# A minibinder for [Ribosomal protein bS18]-alanine N-acetyltransferase from Thermodesulfobacteriota

Target sequence: MTVDDMEEVLSIERDSFPAPWSEGMFLQELYSTMSCNLVAKIEEKEGKKIAGYMNFWIAAGEAHLHNIAVRKDLRRTGVASKLVTEMIRLSCAKGAVWATLEVRRSNEGARNLYEKLGFVVRGIRPLYYSDPREDALIMWACLEECLKKIPHE

Starting binder: RPRVERVRFTVPPEALTTRALRKAAGNRIYRELRRRFGGLSLSDALRQLIQAIDAGEPEIEIDVTSYEPLQ

Structure prediction before any mutation:
Amino acid sequence: MTVDDMEEVLSIERDSFPAPWSEGMFLQELYSTMSCNLVAKIEEKEGKKIAGYMNFWIAAGEAHLHNIAVRKDLRRTGVASKLVTEMIRLSCAKGAVWATLEVRRSNEGARNLYEKLGFVVRGIRPLYYSDPREDALIMWACLEECLKKIPHE
Amino acid sequence: RPRVERVRFTVPPEALTTRALRKAAGNRIYRELRRRFGGLSLSDALRQLIQAIDAGEPEIEIDVTSYEPLQ
Repeated sequence: MTVDDMEEVLSIERDSFPAPWSEGMFLQELYSTMSCNLVAKIEEKEGKKIAGYMNFWIAAGEAHLHNIAVRKDLRRTGVASKLVTEMIRLSCAKGAVWATLEVRRSNEGARNLYEKLGFVVRGIRPLYYSDPREDALIMWACLEECLKKIPHE
Repeated sequence: RPRVERVRFTVPPEALTTRALRKAAGNRIYRELRRRFGGLSLSDALRQLIQAIDAGEPEIEIDVTSYEPLQ
């Protein structure tokens, strides 16, 4: 992810979340000390376009996923799975052992995706999310075990 | 009710002058948080740490929130 990606990233972000990150927040993330920022691109008539993106941190052997979105017309086509798989591979290459994330309790699609990739629910943060207020599930994965599950096709 | 514990760290300002030094300081502090708070999810604590380190704050305060584990 670079500054040149921001227009497409912000368009996807606004379509994906009721409280989207601002351009300033994405720029802070791009230059943040511990951040890893990915885009997934797809070939289209007008050239390569952004299909989805993610932002995660690596600290002391732990990868922390904290933003992921897929272009609305490309949801359920495997883009999110590819992004999470790349986070697993990059984090392992950088010496991480664990990955963790938060997900809305009601978000069964995301939970199923993460479970297929080796994440397991280990905790709850009551009323963590706003708009609407909702519990977060805390999920963890052992990255070595994730790699054995062949992070997707 | 979640339990909140405030933890304080002081970092030499020299340790925050480059990206590599900030990353090293962040990793040291996060290792100490993990050691102190075991199996807790520390994602919010990490967010606070990253914000302080990116801002060059030598006096770092982190609120660690504990929730009951799943039964």

All structures and outcomes here were computed from predicted complexes rather than measured.

## Helix 2 and the tail

The first candidate introduced R19E and L70Y, and predicted binding held about steady. In the binder's helix 2, R19 had hydrogen-bonded to the backbone of target Y31, S32 and T33, whereas glutamate, which lacks arginine's donors, only grazed T33. In the binder's C-terminal tail, L70 had lain along target V121 to I124, while tyrosine rested on I124 alone. The contacts do not explain why these losses cost so little. The starting design remained the running best.

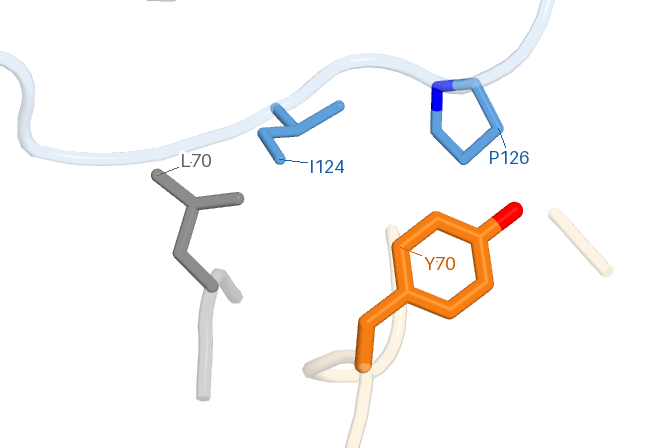
L70Y beside target I124 and P126, with the old side chain in gray, the new one in orange and target residues in blue. The close-ups each come from a single predicted structure, whose polar contacts are dashed; a bond that most other predictions lack is treated as absent in the text.

With R22Y and R47E in place, the binder was predicted to bind far worse, and it could not be placed reliably. Binder R22 had hydrogen-bonded to target T33, and R47, in helix 3, had rested against target W57. Arginine suits an aromatic face better than glutamate does, but either change could have been responsible.

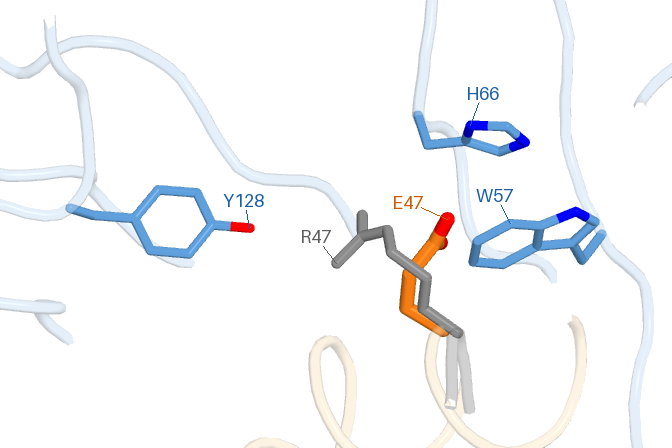
R47E with target W57, H66 and Y128.

In the R22Q and R34I variant, predicted recognition of the target was poorer. Binder Q22 lost the hydrogen bond to target T33, and I34 could not replace the salt bridge from R34 to target E62. Binder S41 also lost its side-chain bond to target R125. New contacts elsewhere, including one from binder R47 to target H66, apparently did not compensate.

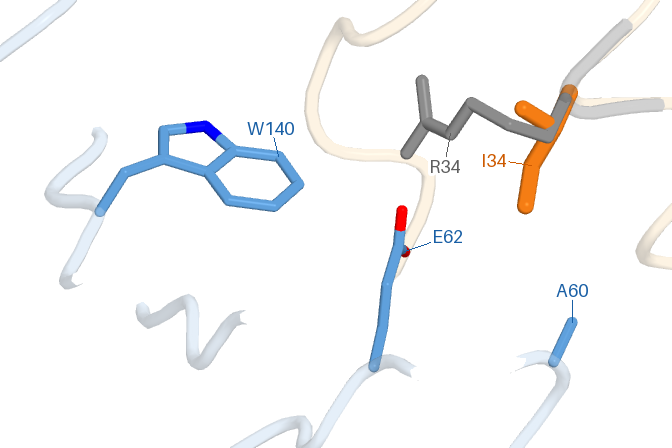
R34I with target A60, E62 and W140.

## Helix 3 and its neighbors

When L46F and L70K were applied, predicted binding went down sharply, leaving no dependable pose. Binder L46 had sat against W57, A59 and H64 on the target's strands, where phenylalanine may have been too bulky. Lysine also put a charge into the tail's largely nonpolar contact, so the cause remained open.

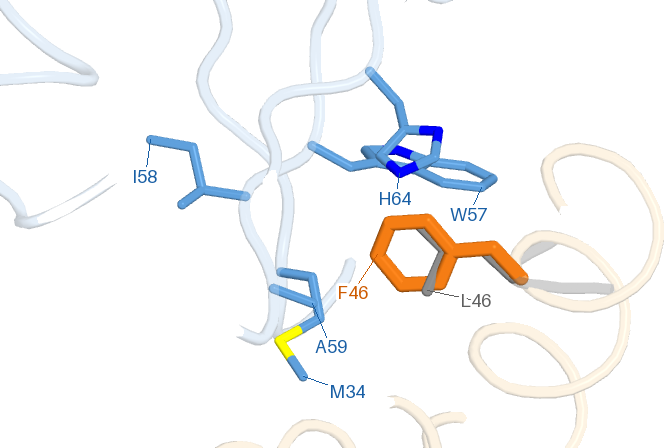
L46F among target M34, W57, I58, A59 and H64.

Introducing N27G and L70Y gave much looser predicted binding and an uncertain placement. Binder N27 had hydrogen-bonded to the backbone of target A60. Glycine removed that side chain and tends to destabilize helices. Since L70Y had been tolerated alongside R19E, N27G was the likelier cause.

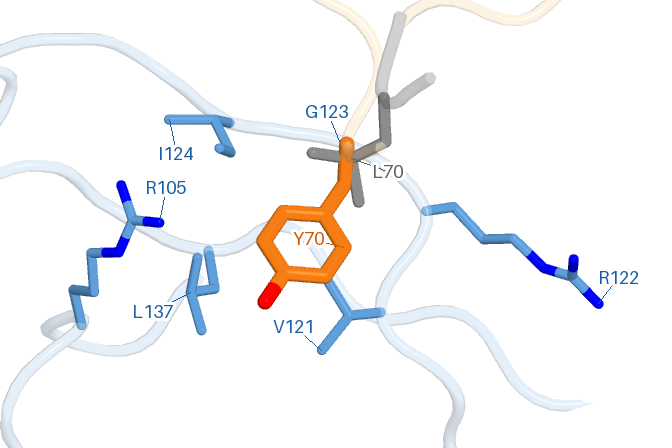
L70Y near target R105, V121 to I124, and L137.

With D44P and R47K, the binder was expected to bind about the same. Binder D44 had formed a salt bridge with target R125 and a hydrogen bond with Y128, whereas proline simply leaned on R125. Its place in the first turn of helix 3, where proline fits readily, may have helped. Binder K47 kept the contact with target W57. Neither change was retained.

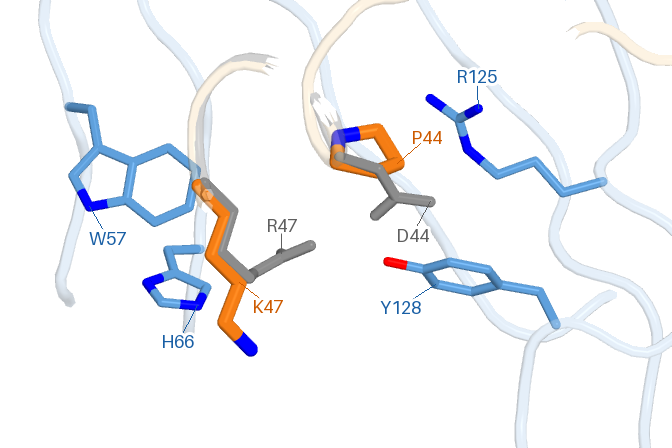
D44P and R47K with target W57, H66, R125 and Y128.

Recognition was predicted to be far poorer in the R47K and I50K variant, whose pose was unresolved. Binder I50 had nestled against target M34 and W57. Because R47K had just been tolerated in another pairing, the likelier problem was a lysine charge on this hydrophobic patch.

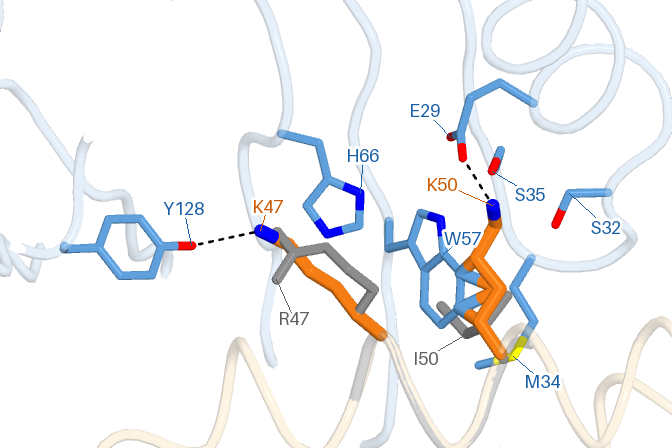
I50K and R47K with target E29, S32, M34, S35, W57, H66 and Y128.

## The connecting loop and flanking contacts

Applying R22H and L40F lowered predicted binding. The shorter histidine lost binder R22's hold on target T33. In the loop before helix 3, binder L40 had brushed target W140, but phenylalanine found no lasting contact. The bond from binder D44 to target Y128 also disappeared.

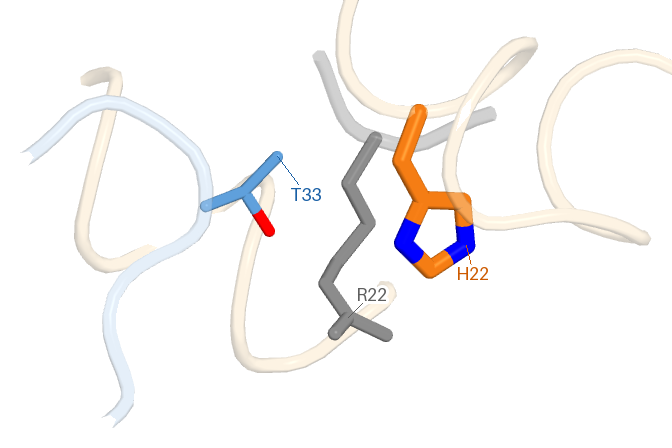
R22H beside target T33.

Introducing D44E and Y67H gave tighter predicted binding. Binder E44 gave up the salt bridge to target R125, but kept the hydrogen bond to Y128 and, being longer, also packed against it. Binder H67 stayed on target R125 and traded P126 for I138. Next to it, binder E68 gained a backbone-to-backbone hydrogen bond with target I124 and a contact with P126, suggesting a better-seated tail. The pair was carried forward as the running best.

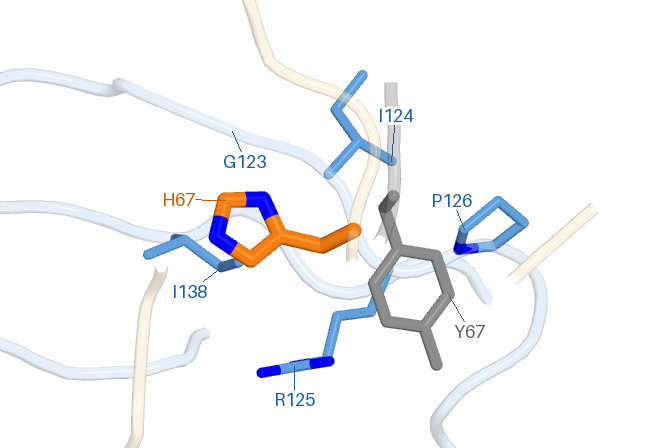
Y67H with target G123, I124, R125, P126 and I138.

With L42E and E44R added, the modelled binder bound far worse and had no trustworthy pose. Binder L42 had only skimmed target H64, though it may have supported the binder's own loop. Arginine at 44 replaced the glutamate that engaged target Y128, and may have been repelled by target R125.

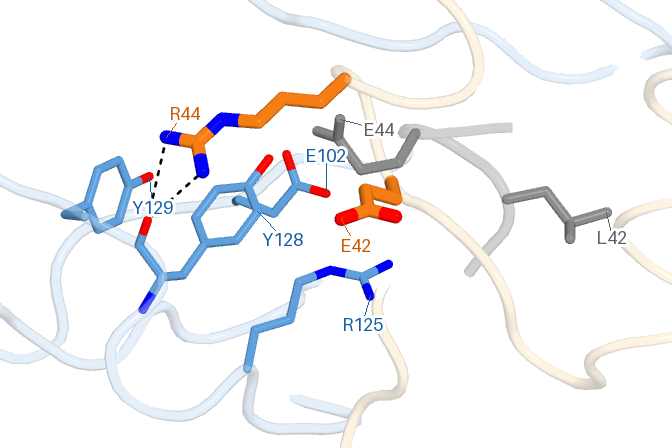
E44R and L42E with target E102, R125, Y128 and Y129.

## The two helices across the target's strands

In the R31I and I50K variant, computed recognition was far poorer, and the binder's position was unclear. Binder R31 had lain against target A60, so its replacement may have contributed. Still, I50K had now accompanied a large drop with different partners, strengthening the inference that target M34 and W57 needed a nonpolar neighbor.

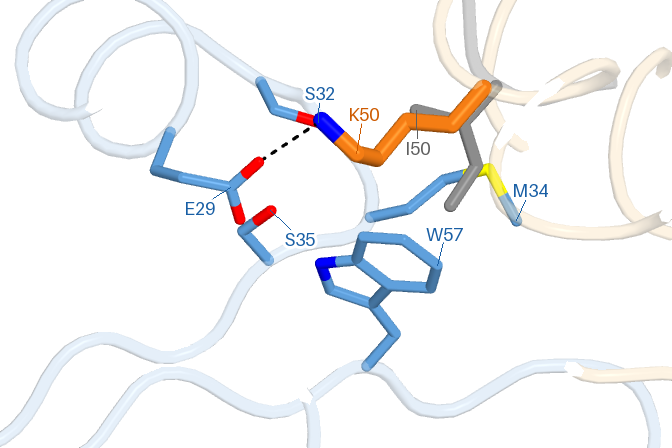
I50K with target E29, S32, M34, S35 and W57.

When R34N and Q51N were applied, predicted binding fell steeply. Binder N34 still hydrogen-bonded to target E62, but without the charge pairing. Binder N51 reached target Q28, where Q51 had made no regular contact, and H67 gained a bond to target R125. Binder Y30 lost its packing on target A60, and E68 on target P126. As with R34I, losing the salt bridge was a plausible cause, although the contacts did not fully explain the size of the drop.

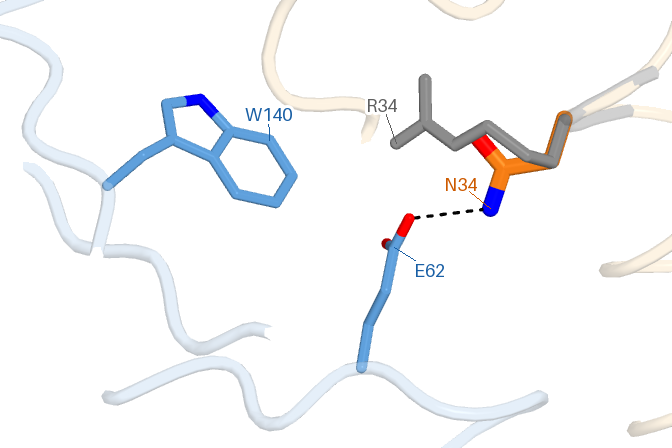
R34N with target E62 and W140.

Introducing G26E and L46A produced far looser predicted binding, with no credible placement. Binder G26 had just touched target M34, perhaps leaving little room for glutamate. Alanine removed most of the side chain that had covered target W57, A59 and H64. Either crowding or a cavity could have accounted for the result.

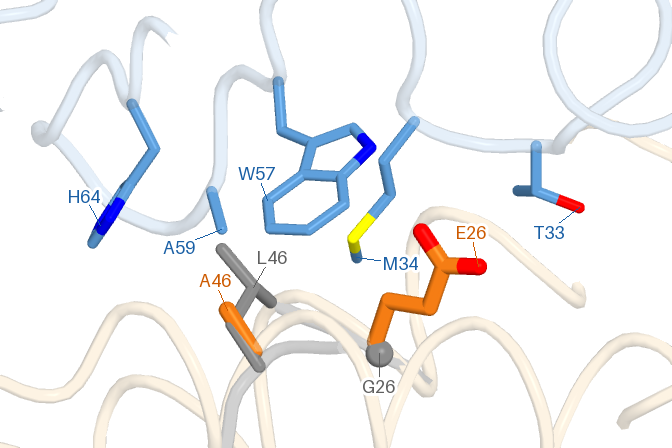
L46A and G26E with target T33, M34, W57, A59 and H64.

With K23E and S43T in place, the binder plausibly bound better, according to the prediction. Binder E23 touched target T33 as lysine had. Binder S43 had hydrogen-bonded to target H64 and E102; threonine kept only the H64 bond but added packing there, presumably through its methyl group. Binder N27 gained contact with target M34, and D54 packed on target T33 while R19 ceased to. Although binder E44 now lay near the like-charged target E102, both changes entered the running best.

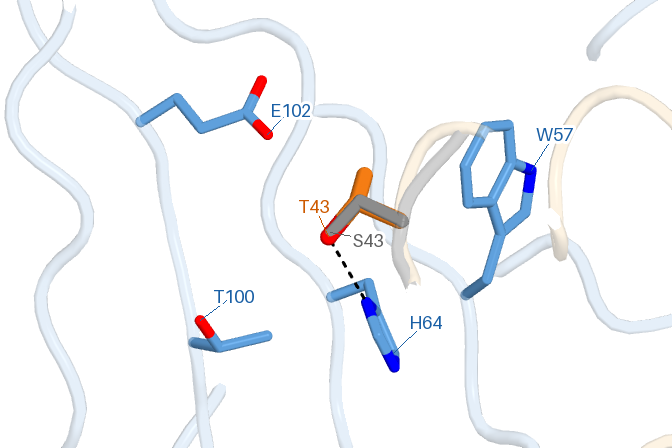
S43T with target W57, H64, T100 and E102.

Predicted recognition was far poorer in the G26S and R47S variant, which lacked a reliable pose. Serine added bulk at binder position 26, beside target M34, and at 47 was probably too short to cover target W57 as arginine and lysine had.

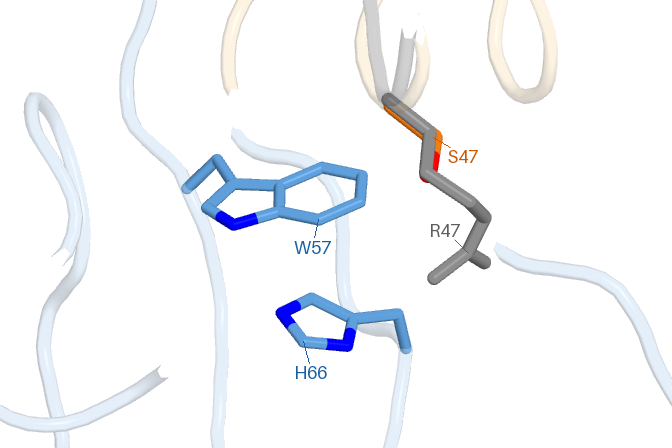
R47S with target W57 and H66.

## The start of helix 3 and the tail

Applying T43S and H67A sent predicted binding down. Binder S43 recovered its bond to target E102 but lost the packing on H64. Binder A67 barely reached target R125 and I138, which histidine had covered, and the backbone of binder T65 lost a bond to R125. Reduced packing at either site could explain the decline.

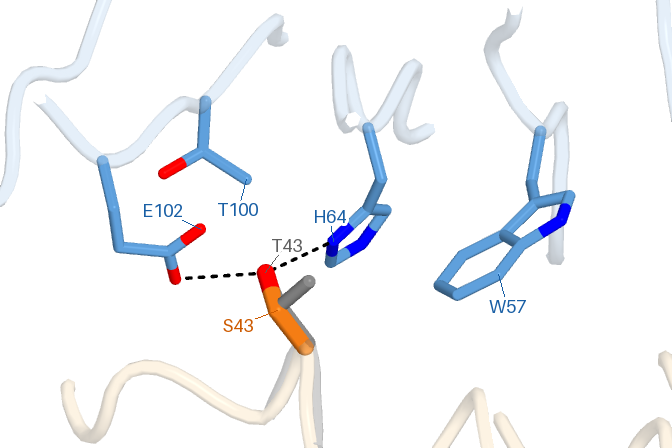
T43S with target W57, H64, T100 and E102.

Introducing L42A and L70I gave much looser predicted binding and left the pose in doubt. Binder L70 had packed on target V121, R122 and I124 and paired its backbone with R122, a fit that β-branched isoleucine may have disturbed. Alternatively, as with L42E, losing L42 may have unsettled the binder's loop.

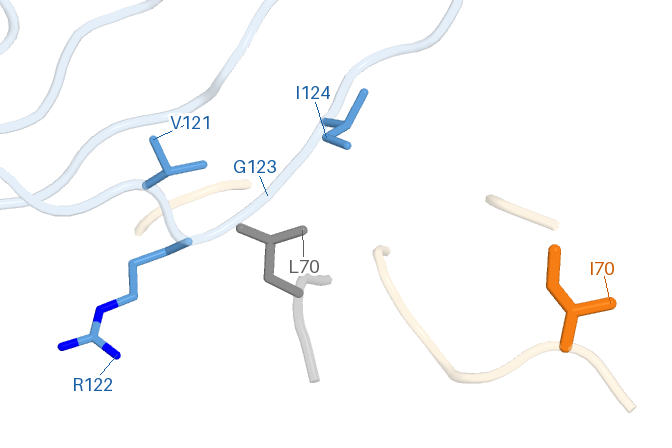
L70I with target V121, R122, G123 and I124.

With V4T and P69Q, the binder was predicted to bind better. Position 4, in the binder's first strand, had no persistent target contact before or after, and binder Q69 grazed target R122 and G123 just as proline had. Binder E68 shifted its packing from target P126 to I124, while binder E23 lost touch with target T33 and binder T65 lost its bond to target R125. Removing proline may have freed the tail, but the contacts offered no clear explanation. Both changes were kept.

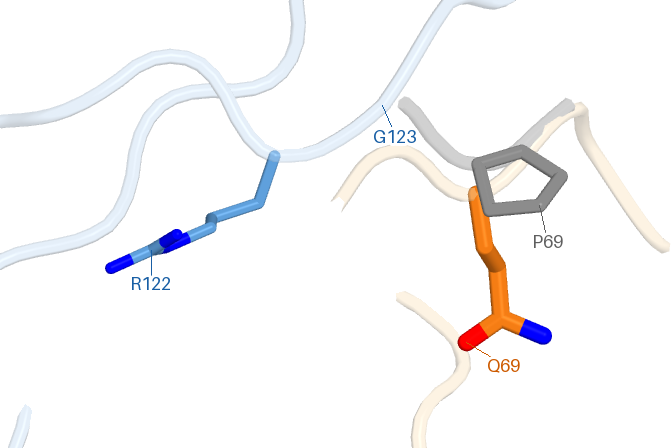
P69Q beside target R122 and G123.

## The final complex

The best design overall carried V4T, K23E, S43T, D44E, Y67H and P69Q. Its interface was modelled with confidence, and its predicted binding was far better than that of the start.

Final binder: RPRTERVRFTVPPEALTTRALREAAGNRIYRELRRRFGGLSLTEALRQLIQAIDAGEPEIEIDVTSHEQLQ

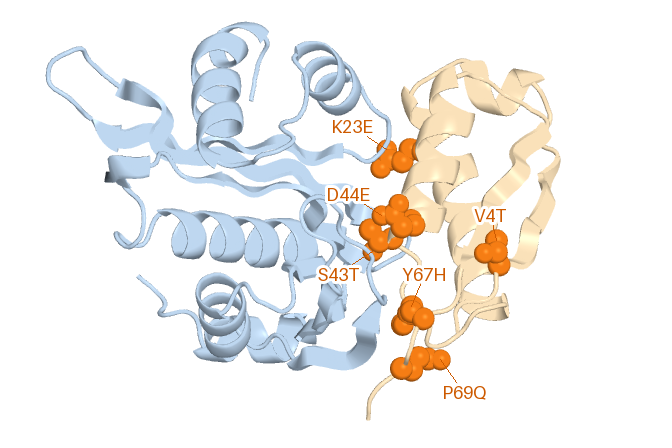
The whole final complex, with the target in pale blue, the binder in pale orange and side chains differing from the start as orange spheres.

## What the target wants

Because changes came in pairs, single-position preferences remain inferences. The predictions favored a hydrophobic center, with binder L46 and I50 against target M34, W57, A59 and H64, and a long basic side chain at binder 47 over W57.

Around that center, they favored polar anchors: binder R22 to target T33, N27 to the target's A60 backbone, and R34 to target E62. Binder Y30, S41 and D54, never varied, bonded to target E62 and H64, R125, and S32 and T33, respectively. Gains came with binder T43 on target H64, E44 on target Y128, and a tail containing H67 and Q69, whose backbone paired with target R122 and I124 while L70 packed alongside.

The predictions argued against lysine at binder 50, resizing L46, a short or acidic residue at 47, and neutralizing R34. Candidates that replaced R22, G26, N27 or L42 also fared worse, so even lightly touching positions deserve caution.